User: The target is DNA topoisomerase IV from Pedobacter, possibly just one domain of it, and the binder is a 63-residue minibinder.

Target sequence: MTLKYLVLTIIGLSFFNSVKAQISDCLKFKQGKFNMMYNGKLLVIKRDATHQYEYYDGSTVPNSYSIEWISNCSYTLKPDADNYKRFPNTPKNALITVNIISYSRNTYKIKATSNFSSQILKSEITKIN

Starting design: MKKKYKVTDVEVIKTFLGNLAIRAKVDGKSYGVIPVKAKSPSEVTKEDIDKAVAEEMKLAEKQ

Backbone model:
Amino acid sequence: MTLKYLVLTIIGLSFFNSVKAQISDCLKFKQGKFNMMYNGKLLVIKRDATHQYEYYDGSTVPNSYSIEWISNCSYTLKPDADNYKRFPNTPKNALITVNIISYSRNTYKIKATSNFSSQILKSEITKIN
Amino acid sequence: MKKKYKVTDVEVIKTFLGNLAIRAKVDGKSYGVIPVKAKSPSEVTKEDIDKAVAEEMKLAEKQ
């Protein structure tokens, strides 16, 4: 009787710990500085609560997006007004949907789709700060 | 503006959003995506590049 209760207690504590780890899994990726390789070149990403700024291959003028998290591990990017000024031929109402499909420590893998292309982007992003 | 820049290693590219741009070195510093106005990659002229670089440098000074 006593041994059966001890085993059940240990199992119950393990389940609670698993739930906490699951809830926090994508939170550390919601903001910060990240690196991604795109077309063999480095893309530096700076992300805050409302915007993502992308510095491609050493550029000091970013491509900027508004960001919105639509679930724990999924977010959207819309080119903002500055991006449309820089790139006036950007598709109207452009929307990029990014899903985090897996992660390990500070690195996460994404699948990105859009409303302006059938292209699917799969990539790996590393948080550096 | 009449400011001149040393532009080398120019490559015409298309962005993920389908926009025409260049990658280049400007005064020895790399710029990976500078918007350029032209109808197609083959129609990008030196004047187009110089205008694009000048505009990008003005924006860089505001950053």

How does this design sit on the target?

Advisor: All the structures and outcomes here are computed, so they express a model's expectation of binding rather than a measurement.

The binder's third strand runs along the target's loop around Ser59. From that strand, Val33 lies against target Tyr56 and Phe87, and Pro35 against target Arg86 and Phe87. On the binder's helix, Glu56 and Leu59 meet target Val61 and Arg86. The second strand supplies Arg23, which forms a salt bridge with target Asp57, and Asn19, which hydrogen-bonds to target Thr90. Binder loop residues Phe16 and Leu17 cover a hydrophobic patch around target Phe116.

User: What happens if the binder's Tyr31 changes to Val?

Advisor: The mutant ranks worse than the starting design. Tyr31, on the third strand, only brushes target Asp57, Ser59 and Thr60, yet with Val the model cannot place the binder reliably. A short, branched side chain may cover too little of that loop.

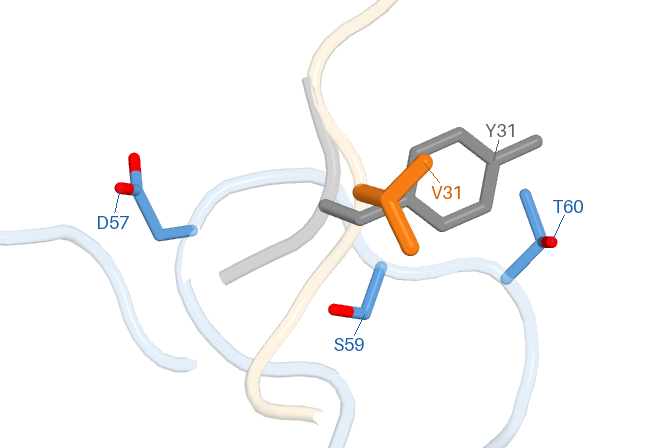
Tyr31 to Val, overlaid on the earlier pose, with the old side chain gray, the new one orange and target Asp57, Ser59 and Thr60 blue. These views use one predicted model apiece and draw its polar contacts as dashes; the text goes by what most predictions agree on, which may be fewer bonds.

User: And Pro35 to Asp, on the same strand?

Advisor: Predicted affinity is lower. The proline ring rests on target Arg86 and Phe87, whereas the Asp mutant has no dependable pose. Asp could in principle pair with the arginine, but that apparently does not replace a rigid, nonpolar ring beside an aromatic one.

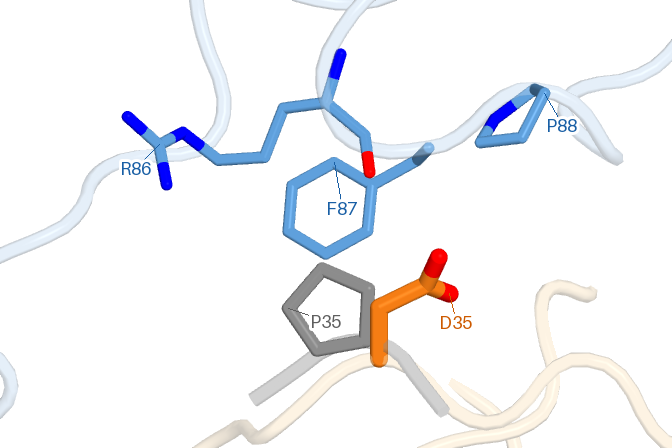
Pro35 to Asp, with target Arg86, Phe87 and Pro88.

User: How does Ser30 to Ala fare?

Advisor: It is predicted to be tolerated, with no real gain, so the starting design remains the running best. Ser30, also on the third strand, skims target Asp57, Gly58 and Ser59, while Ala skims only Gly58. The hydroxyl seems dispensable.

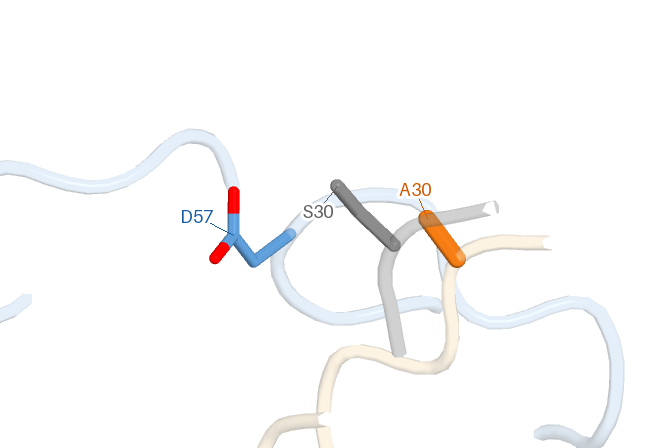
Ser30 to Ala, beside target Asp57.

User: What about Ser30 to Glu?

Advisor: Computed binding goes down. The serine's light contact gives way to a complex too uncertain to read. Since Ala is accepted, the likely trouble is what Glu adds: length, and a negative charge near target Asp57.

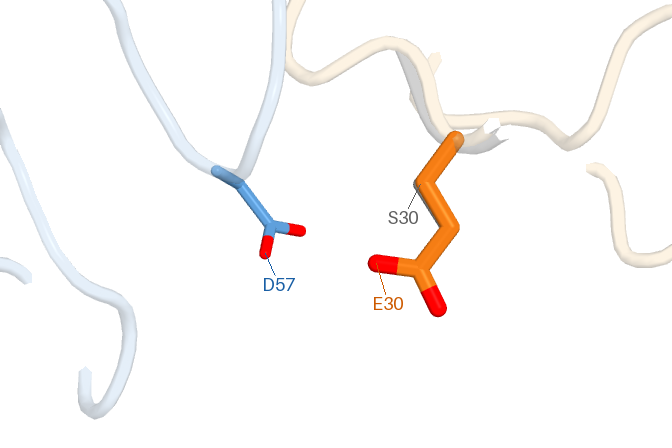
Ser30 to Glu, overlaid on the earlier pose beside target Asp57.

User: What does Leu59 to Val do on the binder's helix?

Advisor: It ranks about level with the running best and is not kept. Leu touches target Val61 and Arg86, and the shorter Val reaches only Val61. The contact with the arginine appears to add little.

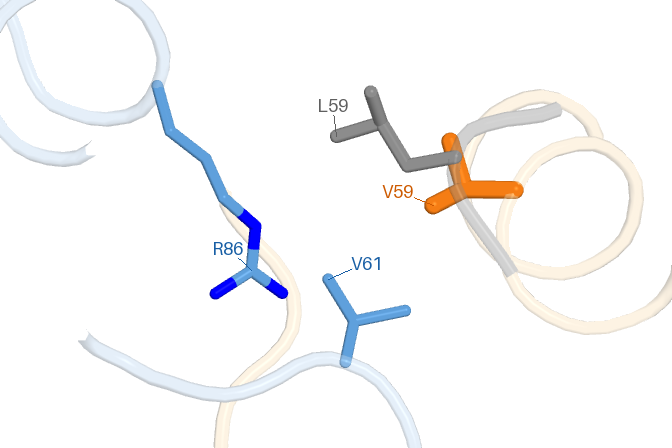
Leu59 to Val, with target Val61 and Arg86.

User: And Phe16 to Met, in the binder's loop?

Advisor: Predicted affinity is essentially unchanged, so Phe stays. Phe lies against target Tyr38, Ile96 and Phe116, while Met retains only Tyr38. Elsewhere, binder Asn19 gains a hydrogen bond to the backbone of target Asn89, and binder Val33 loses its backbone bond to target Arg86. These shifts may offset one another, or the patch may not require a ring.

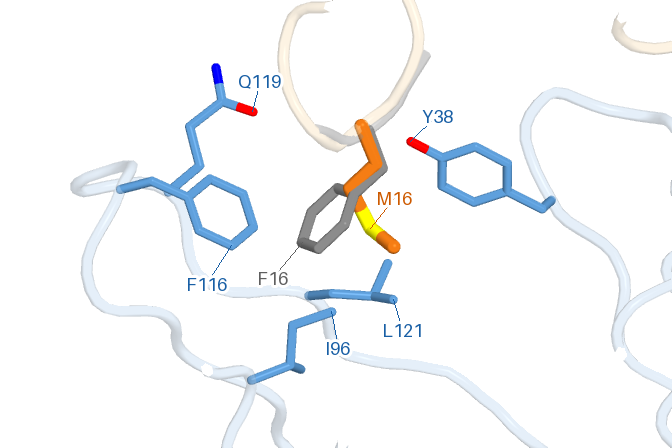
Phe16 to Met, with target Tyr38, Ile96, Phe116, Gln119 and Leu121.

User: How about Tyr31 to Trp?

Advisor: This mutant ranks better and becomes the running best. Where Tyr makes glancing contact, Trp settles against target Ser59 and Thr60 and hydrogen-bonds to Ser59. Binder Gln63 also meets target Val61. Backbone hydrogen bonds are lost, from binder Gly32 and Val33 to target Ser59 and from Val33 to target Arg86, but the broad indole's hold on the loop seems to outweigh them.

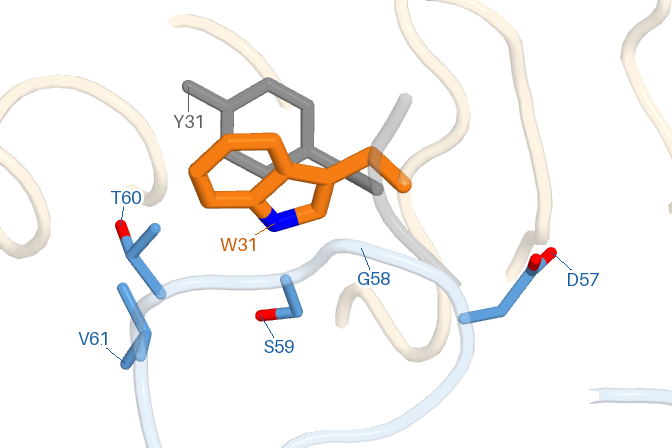
Tyr31 to Trp, with the target loop from Asp57 to Val61.

User: With Trp31 in place, what does Ala60 to Arg do?

Advisor: The mutant is far less likely to bind, by the model. Ala60 sits on the binder's helix, just within reach of target Thr60 and Val61, and with Arg no convincing arrangement emerges. There may be no room for a long, charged side chain so close to the loop.

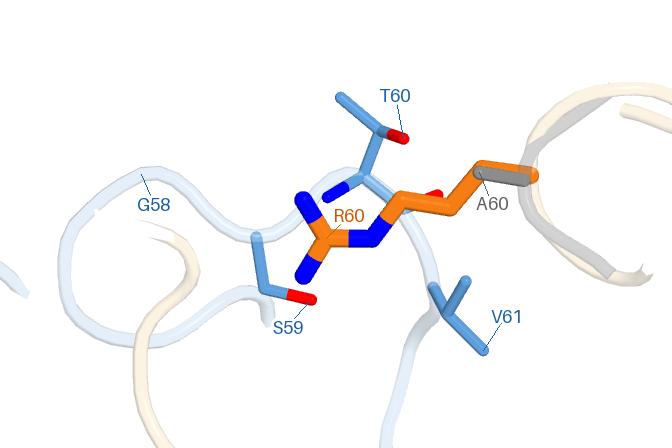
Ala60 to Arg, overlaid on the earlier pose with target Gly58, Ser59, Thr60 and Val61.

User: What about Pro35 to Ala?

Advisor: Computed binding drops sharply. Proline's fit against target Arg86 and Phe87 is again replaced by an uncertain pose. Ala carries no charge, so taken with Asp, this points to the ring itself, through its packing, its restraint on the backbone, or both.

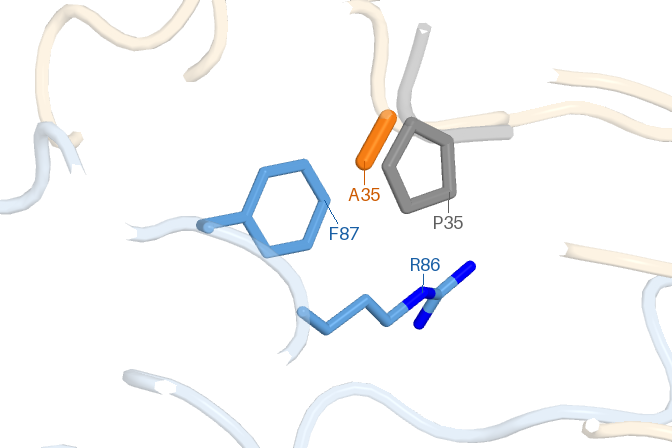
Pro35 to Ala, with target Arg86 and Phe87.

User: And the binder's Glu56 to Gln?

Advisor: That change is predicted to be very damaging. From the helix, Glu56 leans on target Val61 and forms a salt bridge with target Arg86, while the Gln mutant cannot be placed with confidence. Gln has nearly the same shape, which suggests that the negative charge is what counts.

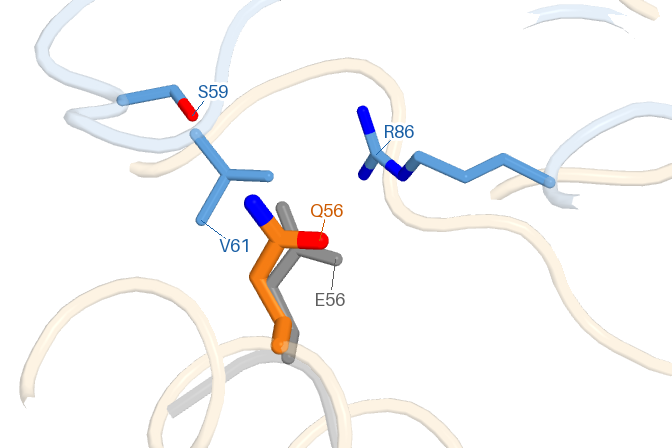
Glu56 to Gln, overlaid on the earlier pose with target Ser59, Val61 and Arg86.

User: How does Gly32 to Asn turn out?

Advisor: It ranks far worse. Gly32, on the third strand, passes close to target Tyr56, Asp57 and Ser59, and Asn leaves the model without a settled complex. Having no side chain probably lets the strand approach the target in a way Asn obstructs.

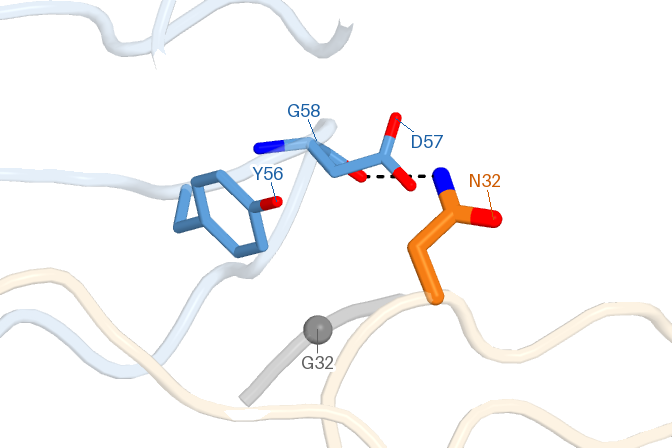
Gly32 to Asn, with target Tyr56, Asp57 and Gly58.

User: What if the binder's Glu56 goes to Val?

Advisor: Predicted affinity is much lower, and there is no trustworthy pose. Val might suit the nonpolar target Val61, but it cannot make Glu's salt bridge to target Arg86. Polar and hydrophobic neutral replacements both fare badly, strengthening the case for the charge.

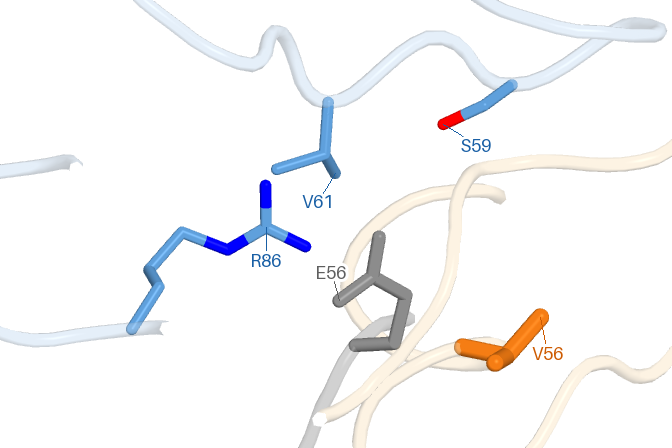
Glu56 to Val, overlaid on the earlier pose with target Ser59, Val61 and Arg86.

User: And Leu59 to Ile?

Advisor: Computed binding holds steady, and Leu is retained. Either side chain rests on target Val61. Binder Arg23 picks up contact with target Tyr56, while binder Gln63 leaves target Val61. As with Val, a different aliphatic shape seems to serve equally well.

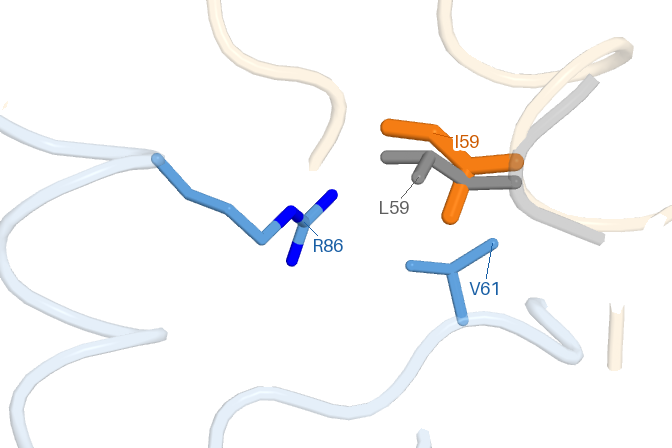
Leu59 to Ile, with target Val61 and Arg86.

User: What comes of Val33 to Met?

Advisor: The change is predicted to be advantageous, and it joins Trp31 in the running best. Both Val and Met reach from the third strand to target Tyr56 and Phe87, so the contacts alone do not explain the gain. The longer, flexible Met may fit the aromatic rings more snugly, and its sulfur generally interacts well with such rings.

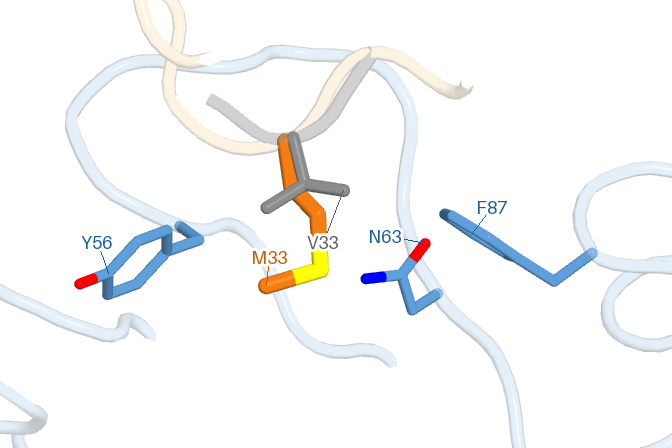
Val33 to Met, with target Tyr56, Asn63 and Phe87.

User: In that design, what does changing Trp31 back to Tyr do?

Advisor: The mutant ranks worse, so Trp stays. Here Trp31 lies on target Ser59 and Thr60, hydrogen-bonds to Ser59 and pairs its backbone with that of target Asp57. Tyr merely grazes those residues, although binder Gly32 regains its backbone bond to target Ser59. The preference for Trp therefore holds alongside Met33 too.

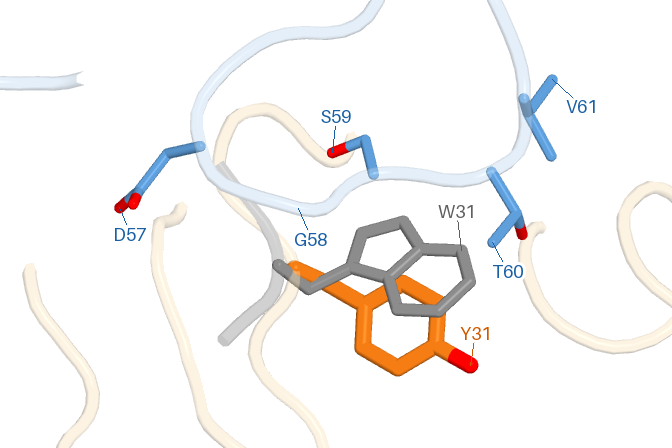
Trp31 to Tyr, with the target loop from Asp57 to Val61.

User: What about Arg23 to Tyr, on the second strand?

Advisor: Predicted affinity is much higher, and this mutant becomes the running best. Arg forms a salt bridge with target Asp57, but also brings its positive charge close to target Lys41. Tyr gives up the bridge and lies against target Lys41, Tyr56 and Asp57. Relief of the repulsion and the ring's broad packing probably both help.

The effects spread further. Binder Phe16 gains contact with target Ser114 and Leu121, and binder Met33 with target Tyr38, while binder Asn19 loses a hydrogen bond to the backbone of target Thr90.

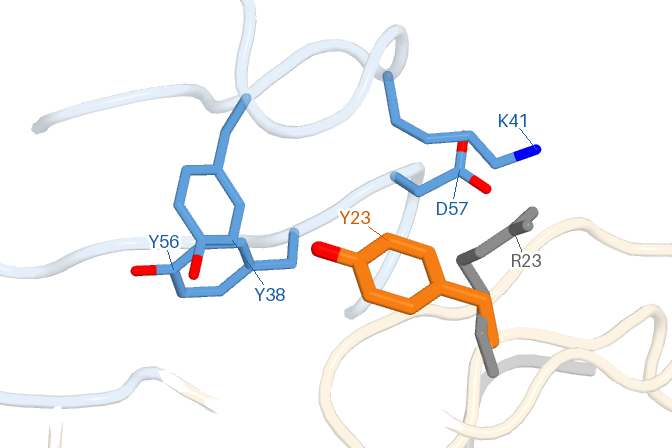
Arg23 to Tyr, with target Tyr38, Lys41, Tyr56 and Asp57.

User: With Tyr23 carried forward, how does Gly32 to Trp do?

Advisor: Computed binding falls steeply. Gly32 now makes a backbone hydrogen bond with the backbone of target Tyr56, whereas Trp only brushes target Tyr56, Asp57 and Ser59. Binder Tyr23 comes away from target Tyr56 and Asp57, and binder Ser30 from Asp57. A new contact between binder Gln63 and target Thr60 does not compensate. Together with Asn, this suggests that a side chain here wedges the partners apart.

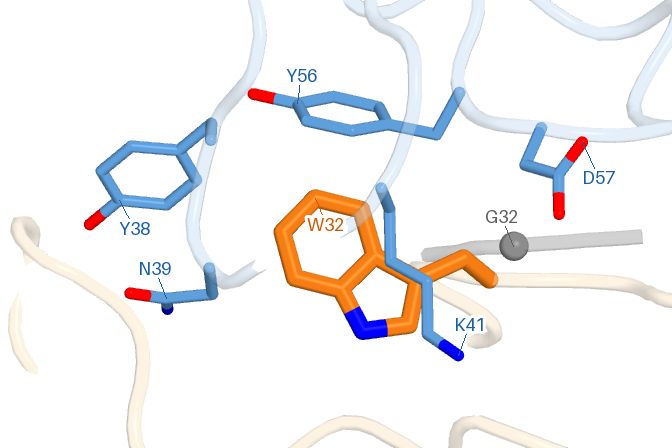
Gly32 to Trp, with target Tyr38, Asn39, Lys41, Tyr56 and Asp57.

User: And Phe16 to Trp?

Advisor: The mutant is about as likely to bind, by the model, and is not adopted. In the running best, Phe covers target Ile96, Ser114, Phe116, Ser117, Gln119 and Leu121. Trp covers the same area, except that it trades Gln119 for Thr113, and binder Leu17 shifts from target Tyr65 to Pro91. With Met also tolerated, this patch appears to accept various large hydrophobic side chains.

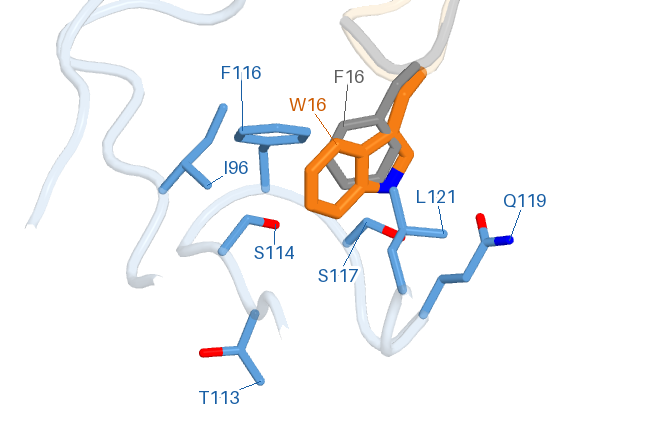
Phe16 to Trp, with target Ile96, Thr113, Ser114, Phe116, Ser117, Gln119 and Leu121.

User: What does Leu59 to Met do?

Advisor: It ranks about the same, so Leu remains. Leu touches target Val61, and Met extends to target Arg86 as well. Just as losing that contact with Val has no clear cost, gaining it brings no clear benefit.

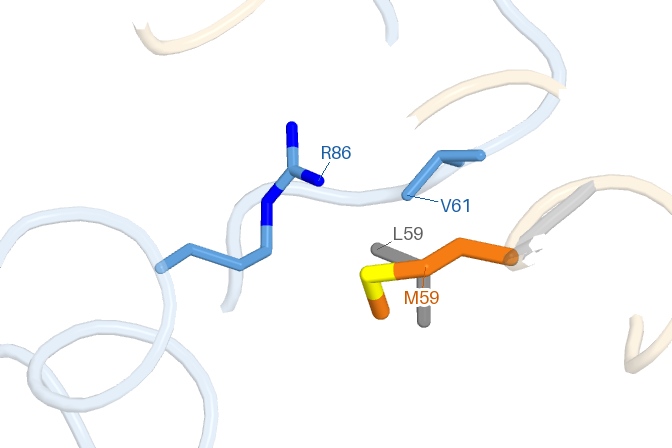
Leu59 to Met, with target Val61 and Arg86.

User: Which design is best overall?

Advisor: It is the one combining Tyr31 to Trp, Val33 to Met and Arg23 to Tyr. It ranks far better than the start, and the model is confident of its interface, though real binding is unknown.

Final design: MKKKYKVTDVEVIKTFLGNLAIYAKVDGKSWGMIPVKAKSPSEVTKEDIDKAVAEEMKLAEKQ

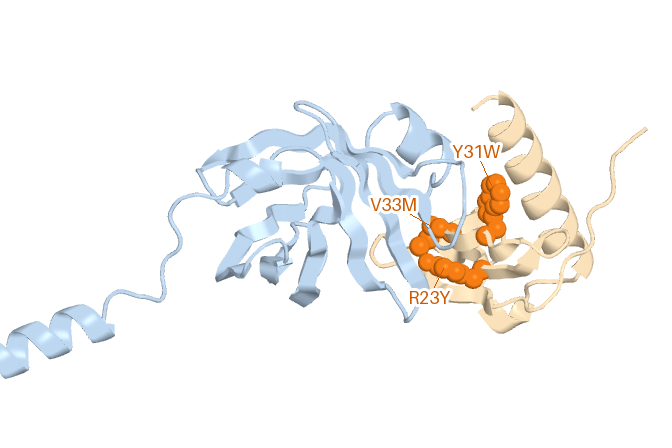
The final complex, with the target pale blue, the binder pale orange and the side chains that differ from the start as orange spheres.

User: So what does this target want from a binder?

Advisor: The predictions favor a strand that lies close along target Tyr56 to Thr60, with backbone pairing from binder positions 31 and 32. That calls for Trp at 31 to cover the loop and Gly at 32 to leave room. They favor Met at 33 among target Tyr38, Tyr56 and Phe87, Pro at 35 against target Arg86 and Phe87, and negatively charged Glu at 56 to pair with Arg86. At binder position 23, facing both Lys41 and Asp57 of the target, a neutral Tyr is preferred to Arg.

There is more freedom at binder position 16, where Phe, Met and Trp are comparable, and at 59, where Leu, Val, Ile and Met are. Small residues suit 30 and 60. Binder Leu17 and Asn19, and a salt bridge from binder Glu11 to target Lys41, also appear in the final interface, but their importance is untested.

The predictions argue against shrinking the side chain at 31, adding one at 32, replacing Pro35 or neutralizing Glu56. They also disfavor long, charged side chains at the loop's edge, such as Glu at binder position 30 or Arg at 60.